# A minibinder against a Skermanella DUF4325 protein

The starting design is an 85-residue minibinder that lays its first and fourth helices against a DUF4325 domain-containing protein from Skermanella.

Target: MIRIDIGKDFSQVTGGRRRDSGAHSAEAFRDDLLVPALRRGGRVVVDITGPSYSMAWLEEAFGALQDLGFTSEDLSDRLEIEAKGDYRYTAEAIRGYILRSDPVVSSTE

Starting binder: MSKFSSKFYAKIIKRLRKLRKELKKDPKSNSEVIKELSKFLEAVDRGKPESEIKREARKLKRALEKAPPSEEVKKVLILASFFLD

In silico complex, binder last:
């Protein structure tokens, strides 16, 4: 099991989408921390409590994982998003990005 | 037609209404946030266009940044981010 605490292991302040936008980009988090952890084959837990996020950052960090070769079943089984308090809403949005289920366009359920 | 009418956003709006009740327990400290949050919630309730809802969300964000810090102010800021680009 690999645990990533975004606030402690990456930054309390998130930047833009791409590396060339500056420090602490979503691309940097994804490619330097998240994807390497996922490629080790075990369970990955990402604690998102603490930092300020933009929706653009979250979409870039989590929204293209299936394009990198991870299946939805693999991500559902192995990638866990942890959040305290009202970060639970942020976690719901992230899970929608991970599985390509848009939380803002949910079917009637 | 607005993305802000989904079940996900409905949960956020419900939470924001509860947070407004908490903010009203200290109305002197929170007066500007309560005012802007109420305007924002009214725009959502009336089904205003996304551009108008986003404009109200930006006004709310500015009020939150100027407000005395509190757990409630931080929570409103987390949730308002879903209405900003």
């Amino acid at each position: 099991m690999i645990r990533i605490d975004i606030g402690k292991d990456f930054s309390q302040v998130t930047g833009g989408r791409r590396r060339d936008s500056g420090a602490h980009s979503a691309e940097a988090f994804r490619d330097d921390l998240l994807v390497p952890a996922l490629r080790r084959g075990g369970r990955v837990v990402v604690d998102i409590t603490g930092p300020s996020y933009s929706m653009a950052w979250l979409e870039e960090a989590f929204g293209a994982l299936q394009d990198l070769g991870f299946t939805s079943e693999d991500l559902s089984d192995r990638l866990e998003i942890e959040a305290k308090g009202d970060y639970r809403y942020t976690a719901e949005a992230i899970r929608g990005y991970i599985l390509r289920s848009d939380p803002v366009v949910s079917s009637t359920e | 037609m607005s993305k802000f009418s989904s079940k996900f956003y409905a949960k956020i709006i419900k939470r924001l209404r509860k947070l407004r009740k908490e903010l009203k327990k200290d109305p002197k400290s929170n007066s500007e946030v309560i005012k802007e949050l109420s305007k924002f919630l009214e725009a959502v309730d009336r089904g205003k266009p996304e551009s108008e809802i986003k404009r109200e969300a930006r006004k709310l964000k500015r009020a939150l940044e100027k407000a005395p810090p509190s757990e409630e102010v931080k929570k409103v800021l987390i949730l308002a981010s879903f209405f900003l680009d």

From the first helix, Phe8 rests against the target's Glu92, Ala93 and Pro103, while Lys11 and Arg15 form salt bridges to Glu92 and Asp86. From the fourth, Ile78, Leu79 and Phe82 together cover the target's Met55, Tyr87, Tyr89 and Thr90.

All structures and outcomes here are computed, not measured. Each step alters the parent, meaning the best design so far.

## Methionine in place of Ser81

Ser81, on the binder's fourth helix, only grazes the target's Tyr53 and Met55. With methionine, predicted affinity rises, and this design becomes the parent. The longer side chain lies against Tyr53, probably adding some nonpolar contact.

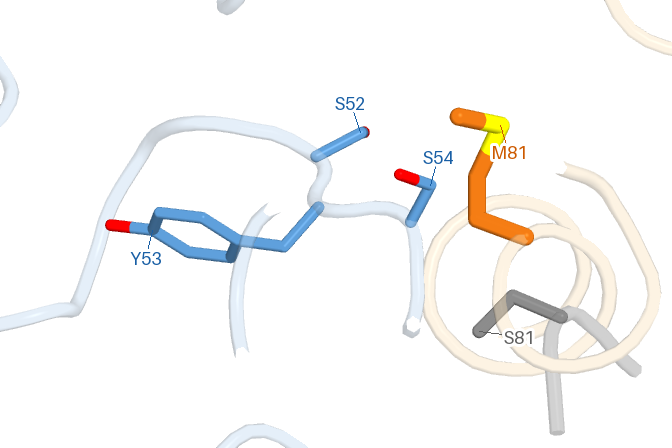
Methionine (new, orange) in place of Ser81 (old, gray), with the target's Ser52, Tyr53 and Ser54 in blue. In every panel, a dashed line is a polar contact in that particular model; the description keeps to bonds found in a majority of the models.

## Glutamine in place of Lys74, asparagine in place of Asp85

Lys74, on the fourth helix, hydrogen-bonds to the target's Gly50 backbone, and the terminal Asp85 brushes its Ser54. The pair is predicted to weaken binding greatly and is dropped. Gln74 finds no stable partner, while Asn85 gains a backbone hydrogen bond to Ser54. Losing the lysine's bond is a plausible cause, but neither swap is isolated.

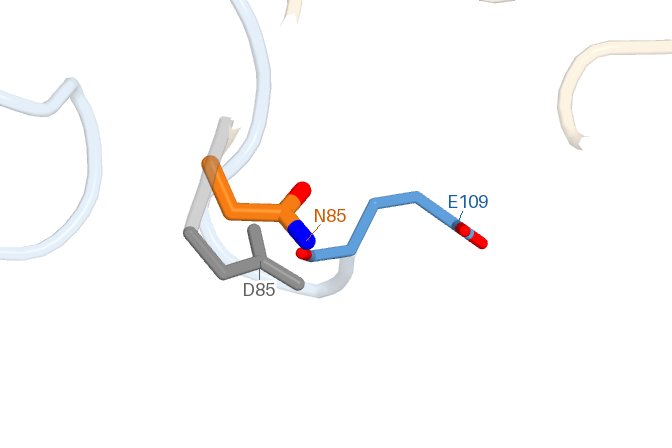
Asparagine in place of Asp85, with the target's Glu109.

## Tryptophan in place of Phe82

Phe82 sits against the target's Met55, Tyr89 and Thr90. Tryptophan is expected to hurt badly, so the parent stays. The larger ring reaches Leu58, Ala93 and Val104 but leaves Tyr89, suggesting that it is too bulky to sit the same way.

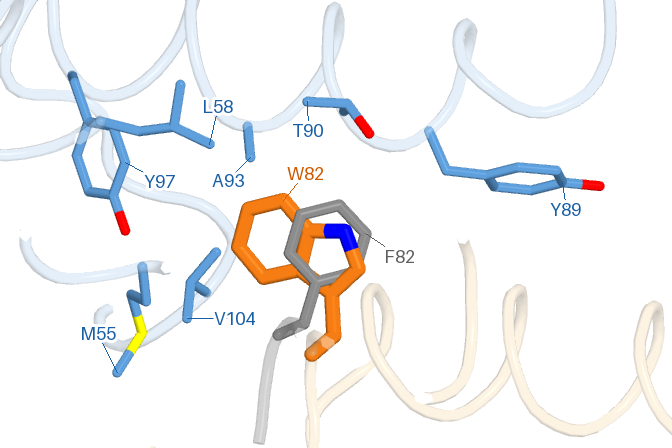
Tryptophan in place of Phe82, among the target's Met55, Leu58, Tyr89, Thr90, Ala93, Tyr97 and Val104.

## Valine in place of Ile12

Ile12, on the first helix, leans on the target's Tyr89. Valine is predicted to improve binding and is carried forward. It hardly reaches Tyr89, but the binder's Phe8 now meets Met55, Met81 meets Ser54, and Ser6 hydrogen-bonds to the Val104 backbone. The smaller side chain may let its neighbours settle closer.

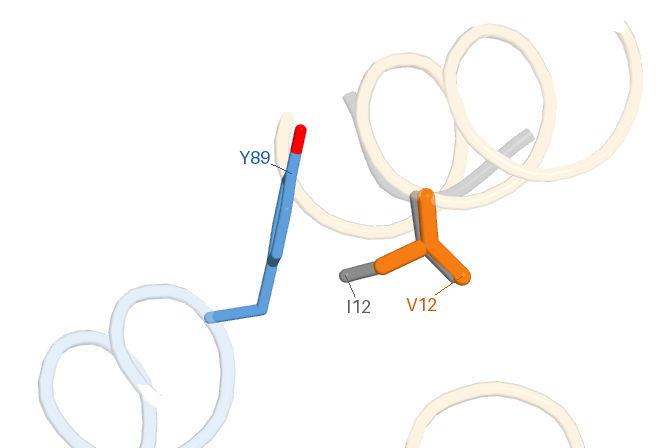
Valine in place of Ile12, beside the target's Tyr89.

## Tyrosine in place of Lys3, proline in place of Ser6

In the binder's opening loop, Lys3 has no lasting partner, and Ser6 bonds to the target's Val104 backbone. Predicted affinity falls, and both swaps are discarded. Tyr3 skims Met55, Pro6 loses the bond, and the binder shifts. Its Phe4 moves onto Ala93, Tyr97 and Pro103, while Phe8 leaves Met55, Ala93 and Val104. That looks like a poor trade, though either swap could be responsible.

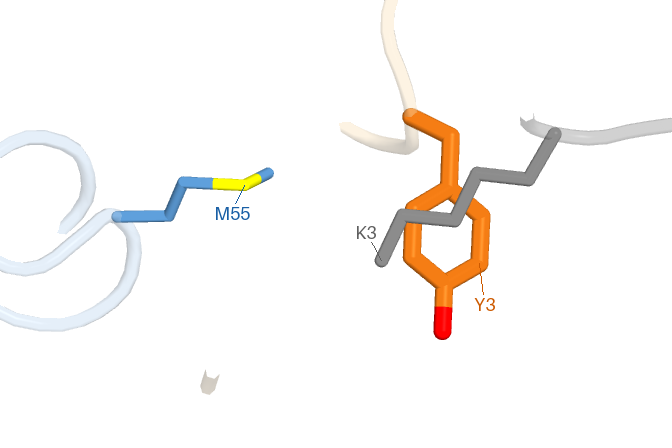
Tyrosine in place of Lys3, near the target's Met55, with the old binder laid onto the new pose.

## Proline in place of Lys7

Lys7, early in the first helix, lightly touches the target's Ser107, Thr108 and Glu109. Proline leaves predicted affinity about the same and is not kept. Those contacts fade, as does the binder's Ser6 hydrogen bond, so they probably contribute little.

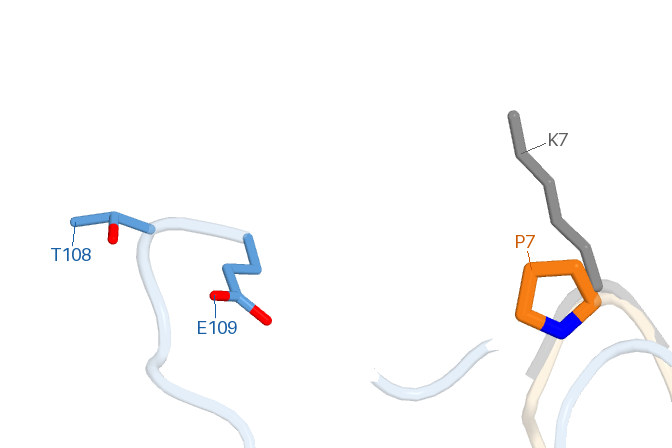
Proline in place of Lys7, with the target's Thr108 and Glu109.

## Glutamine in place of Ile78

Ile78 lies against the target's Tyr87. Glutamine is far inferior by the score, and isoleucine stays. Gln78 keeps the contact and even hydrogen-bonds to Tyr87, but the binder's Lys74 loses Gly50 and Met81 loses Tyr53. The branched hydrocarbon apparently seats this helix better than a polar amide does.

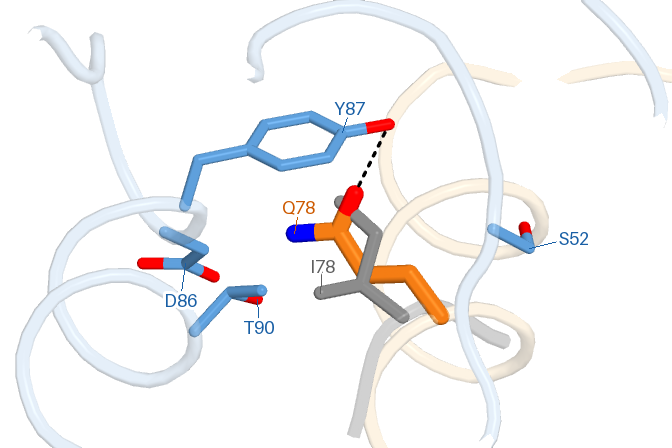
Glutamine in place of Ile78, with the target's Ser52, Asp86, Tyr87 and Thr90.

## Arginine in place of Phe8

Phe8 now touches the target's Met55, Tyr89, Glu92, Ala93 and Val104. Arginine is predicted to impair binding and is set aside. It retains Ala93 and forms a salt bridge to Asp102, which seems not to repay the lost aromatic packing.

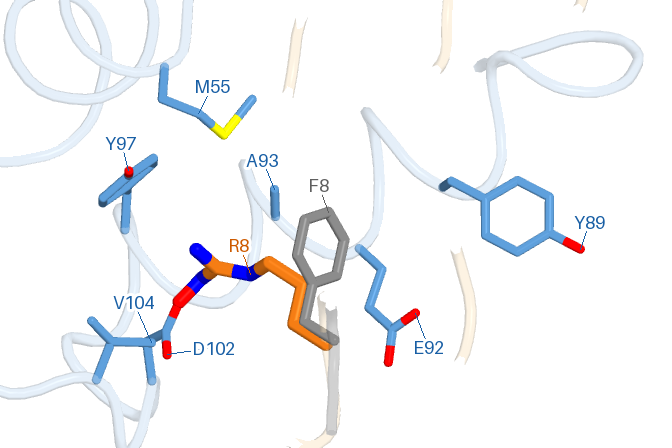
Arginine in place of Phe8, among the target's Met55, Tyr89, Glu92, Ala93, Tyr97, Asp102 and Val104.

## Phenylalanine in place of Lys11

Lys11 pairs with the target's Glu92. This swap is expected to hurt, and the parent stands. The ring finds Val105, but the salt bridge is gone and the binder shifts, taking Phe8 off Met55 and Glu92. The charge pair likely helps position the first helix.

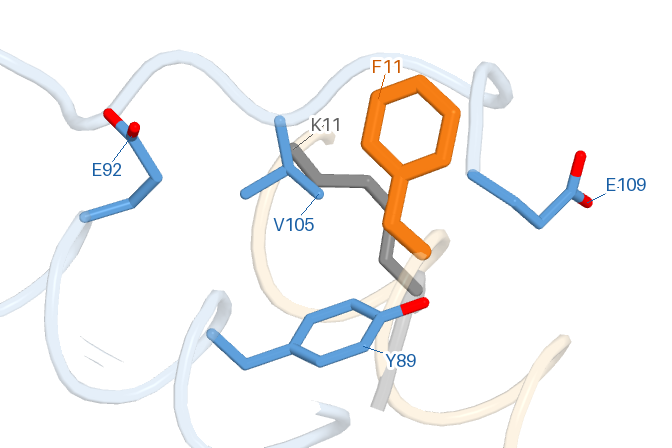
Phenylalanine in place of Lys11, with the target's Tyr89, Glu92, Val105 and Glu109.

## Serine in place of Lys75, leucine in place of Phe82

On the fourth helix, Lys75 rests against the target's Asp86, and Phe82 against its Met55, Tyr89 and Thr90. Together the swaps are predicted to strengthen binding, giving a new parent. Ser75 hydrogen-bonds to Asp86, and Leu82 keeps the ring's partners with less bulk. The binder's Val12 closes on Tyr89, while Phe8 loses Met55 and Ser6 loses its bond. The fit may be snugger, but the credit cannot be divided.

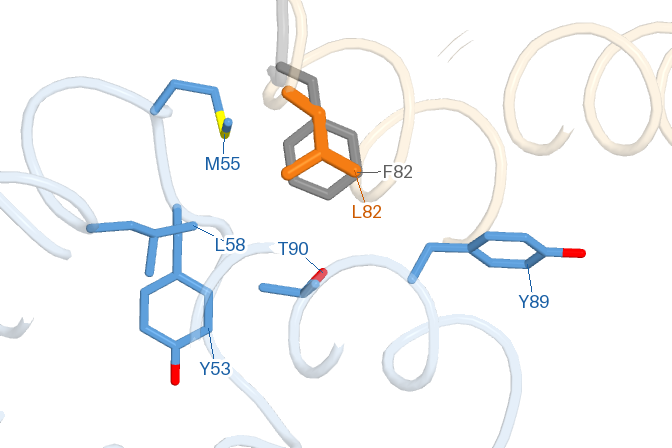
Leucine in place of Phe82, among the target's Tyr53, Met55, Leu58, Tyr89 and Thr90.

## Glutamine in place of Ser75

Ser75 touches and hydrogen-bonds to the target's Asp86. Predicted affinity holds steady with glutamine, so serine remains. Gln75 keeps the contact without the bond, suggesting that the bond is dispensable.

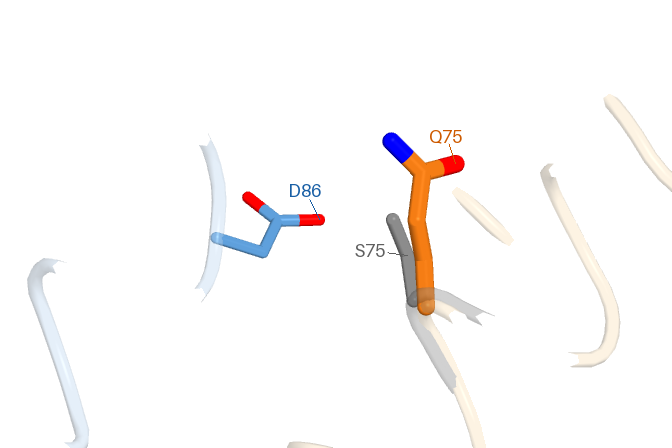
Glutamine in place of Ser75, beside the target's Asp86.

## Glutamate in place of Asp85

The binder's Asp85 just reaches the target's Ser54 and Ala56. Glutamate is expected to make little difference and is not adopted. It gains a backbone hydrogen bond to Ser54, as asparagine did, so that bond seems neither valuable nor a likely cause of the earlier pair's loss.

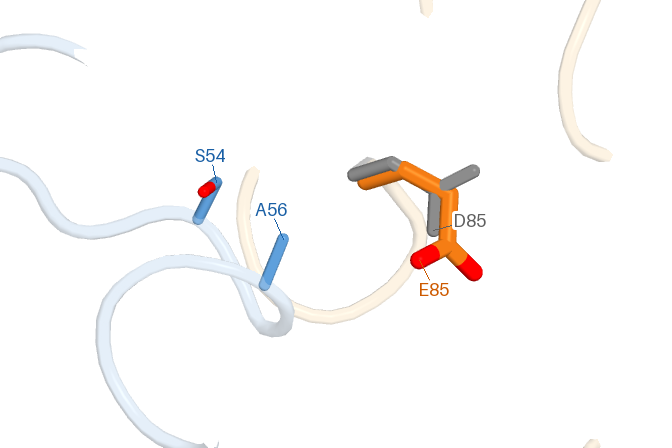
Glutamate in place of Asp85, with the target's Ser54 and Ala56.

## Phenylalanine in place of Tyr9

Tyr9, on the first helix, grazes the target's Met55. The variant is level with the parent by the score, and tyrosine stays. Phe9 sits more firmly against Met55, but neither that contact nor the hydroxyl appears to matter much.

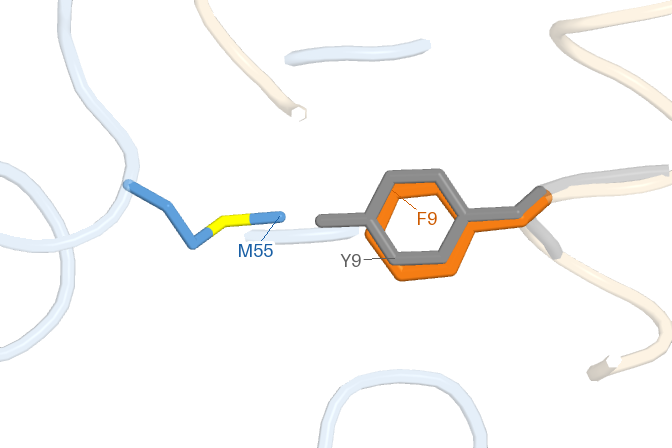
Phenylalanine in place of Tyr9, beside the target's Met55.

## Serine in place of Met81

Met81 lies along the target's Ser52, Tyr53 and Ser54. Restoring serine leaves predicted binding essentially unchanged, and methionine is retained. Ser81 only skims the loop, while the binder's Tyr9 settles against Met55. Methionine's earlier benefit may depend on its surroundings, which have since changed.

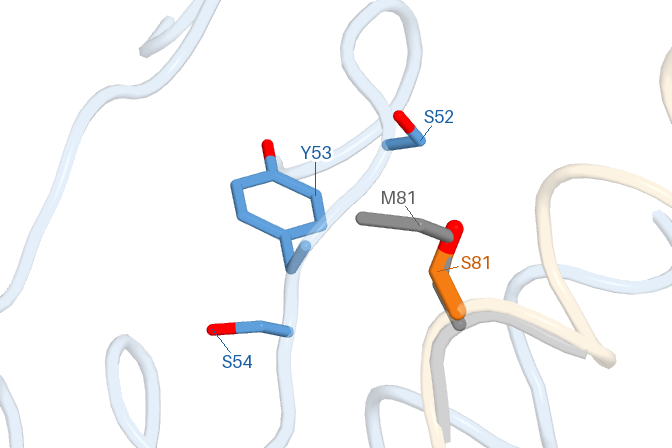
Serine in place of Met81, with the target's Ser52, Tyr53 and Ser54.

## Glutamine in place of Arg15

Arg15 touches the target's Tyr89 and forms a salt bridge to Asp86, but also lies near the positive Arg88. With glutamine, predicted affinity scarcely moves, and the parent stays. Gln15 keeps the packing and hydrogen-bonds to Asp86, which the binder's Leu79 now touches too. Losing both an attraction and a repulsion may roughly cancel.

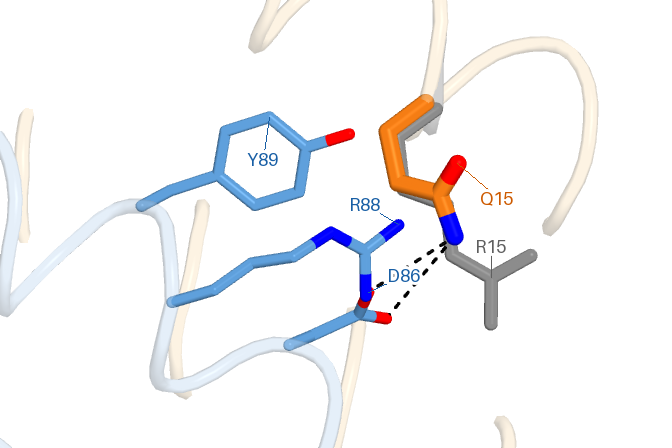
Glutamine in place of Arg15, with the target's Asp86, Arg88 and Tyr89.

## Methionine in place of Leu77

Leu77, on the fourth helix, brushes the target's Ser52. Methionine is expected neither to help nor to hurt and is left out. Its contact is just as faint, as befits a position at the interface's edge.

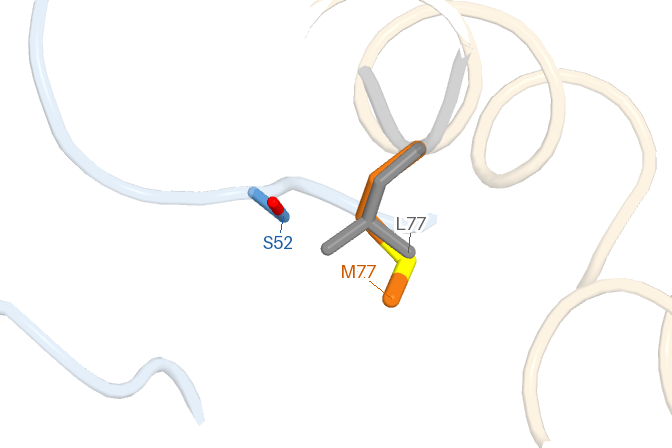
Methionine in place of Leu77, near the target's Ser52.

## Arginine in place of Phe8 in the current parent

In this parent, Phe8 covers the target's Tyr89, Glu92 and Ala93. Predicted affinity again falls, and phenylalanine stays. Arg8 only grazes Ala93, with no salt bridge, although the binder's Asp85 gains a backbone bond to Ser54. Lost ring packing is the likely cost both times.

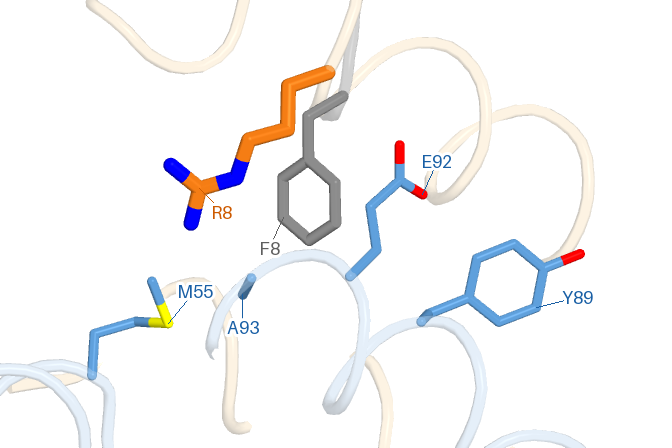
Arginine in place of Phe8, with the target's Met55, Tyr89, Glu92 and Ala93.

## What this target wants

The best design carries Val12, Ser75, Met81 and Leu82. It is far superior to the start by the score, and its modelled interface is a confident one.

Final binder: MSKFSSKFYAKVIKRLRKLRKELKKDPKSNSEVIKELSKFLEAVDRGKPESEIKREARKLKRALEKAPPSEEVKSVLILAMLFLD

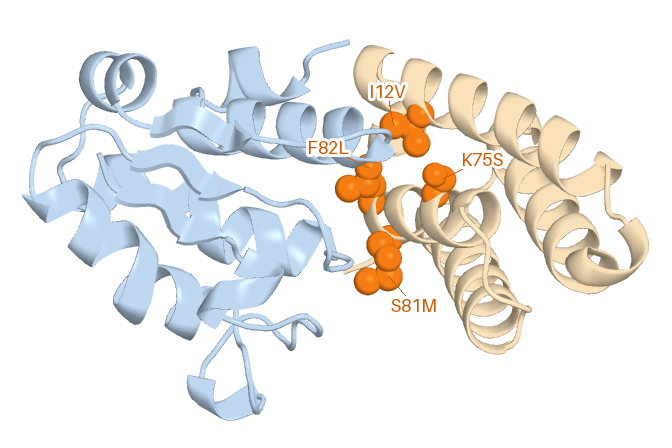
The final complex, with the target pale blue, the binder pale orange and the side chains that differ from the start as orange spheres.

The predictions favor a nonpolar core of modest bulk. The binder's Phe8, Val12, Leu79 and Leu82 surround the target's Tyr89, with Leu82 also reaching Met55 and Thr90, and Ile78 lies against Tyr87. An aromatic ring suits position 8, a small branched side chain 12, and a branched hydrocarbon 78. Leucine serves at 82, though it was tested only alongside Ser75.

Around this core, the predictions favor keeping Lys11 opposite the target's Glu92 and, less certainly, Lys74 at its Gly50 backbone. The binder's Leu84 adds a main-chain hydrogen bond to Met55. Binder positions 15 and 75, facing Asp86, tolerate glutamine, and 7, 9, 77, 81 and 85 also allow some variation.

They argue against tryptophan at 82, glutamine at 78, arginine at 8, phenylalanine at 11, and the paired Tyr3 and Pro6. On this surface, a new hydrogen bond or salt bridge is not expected to make up for disturbed packing.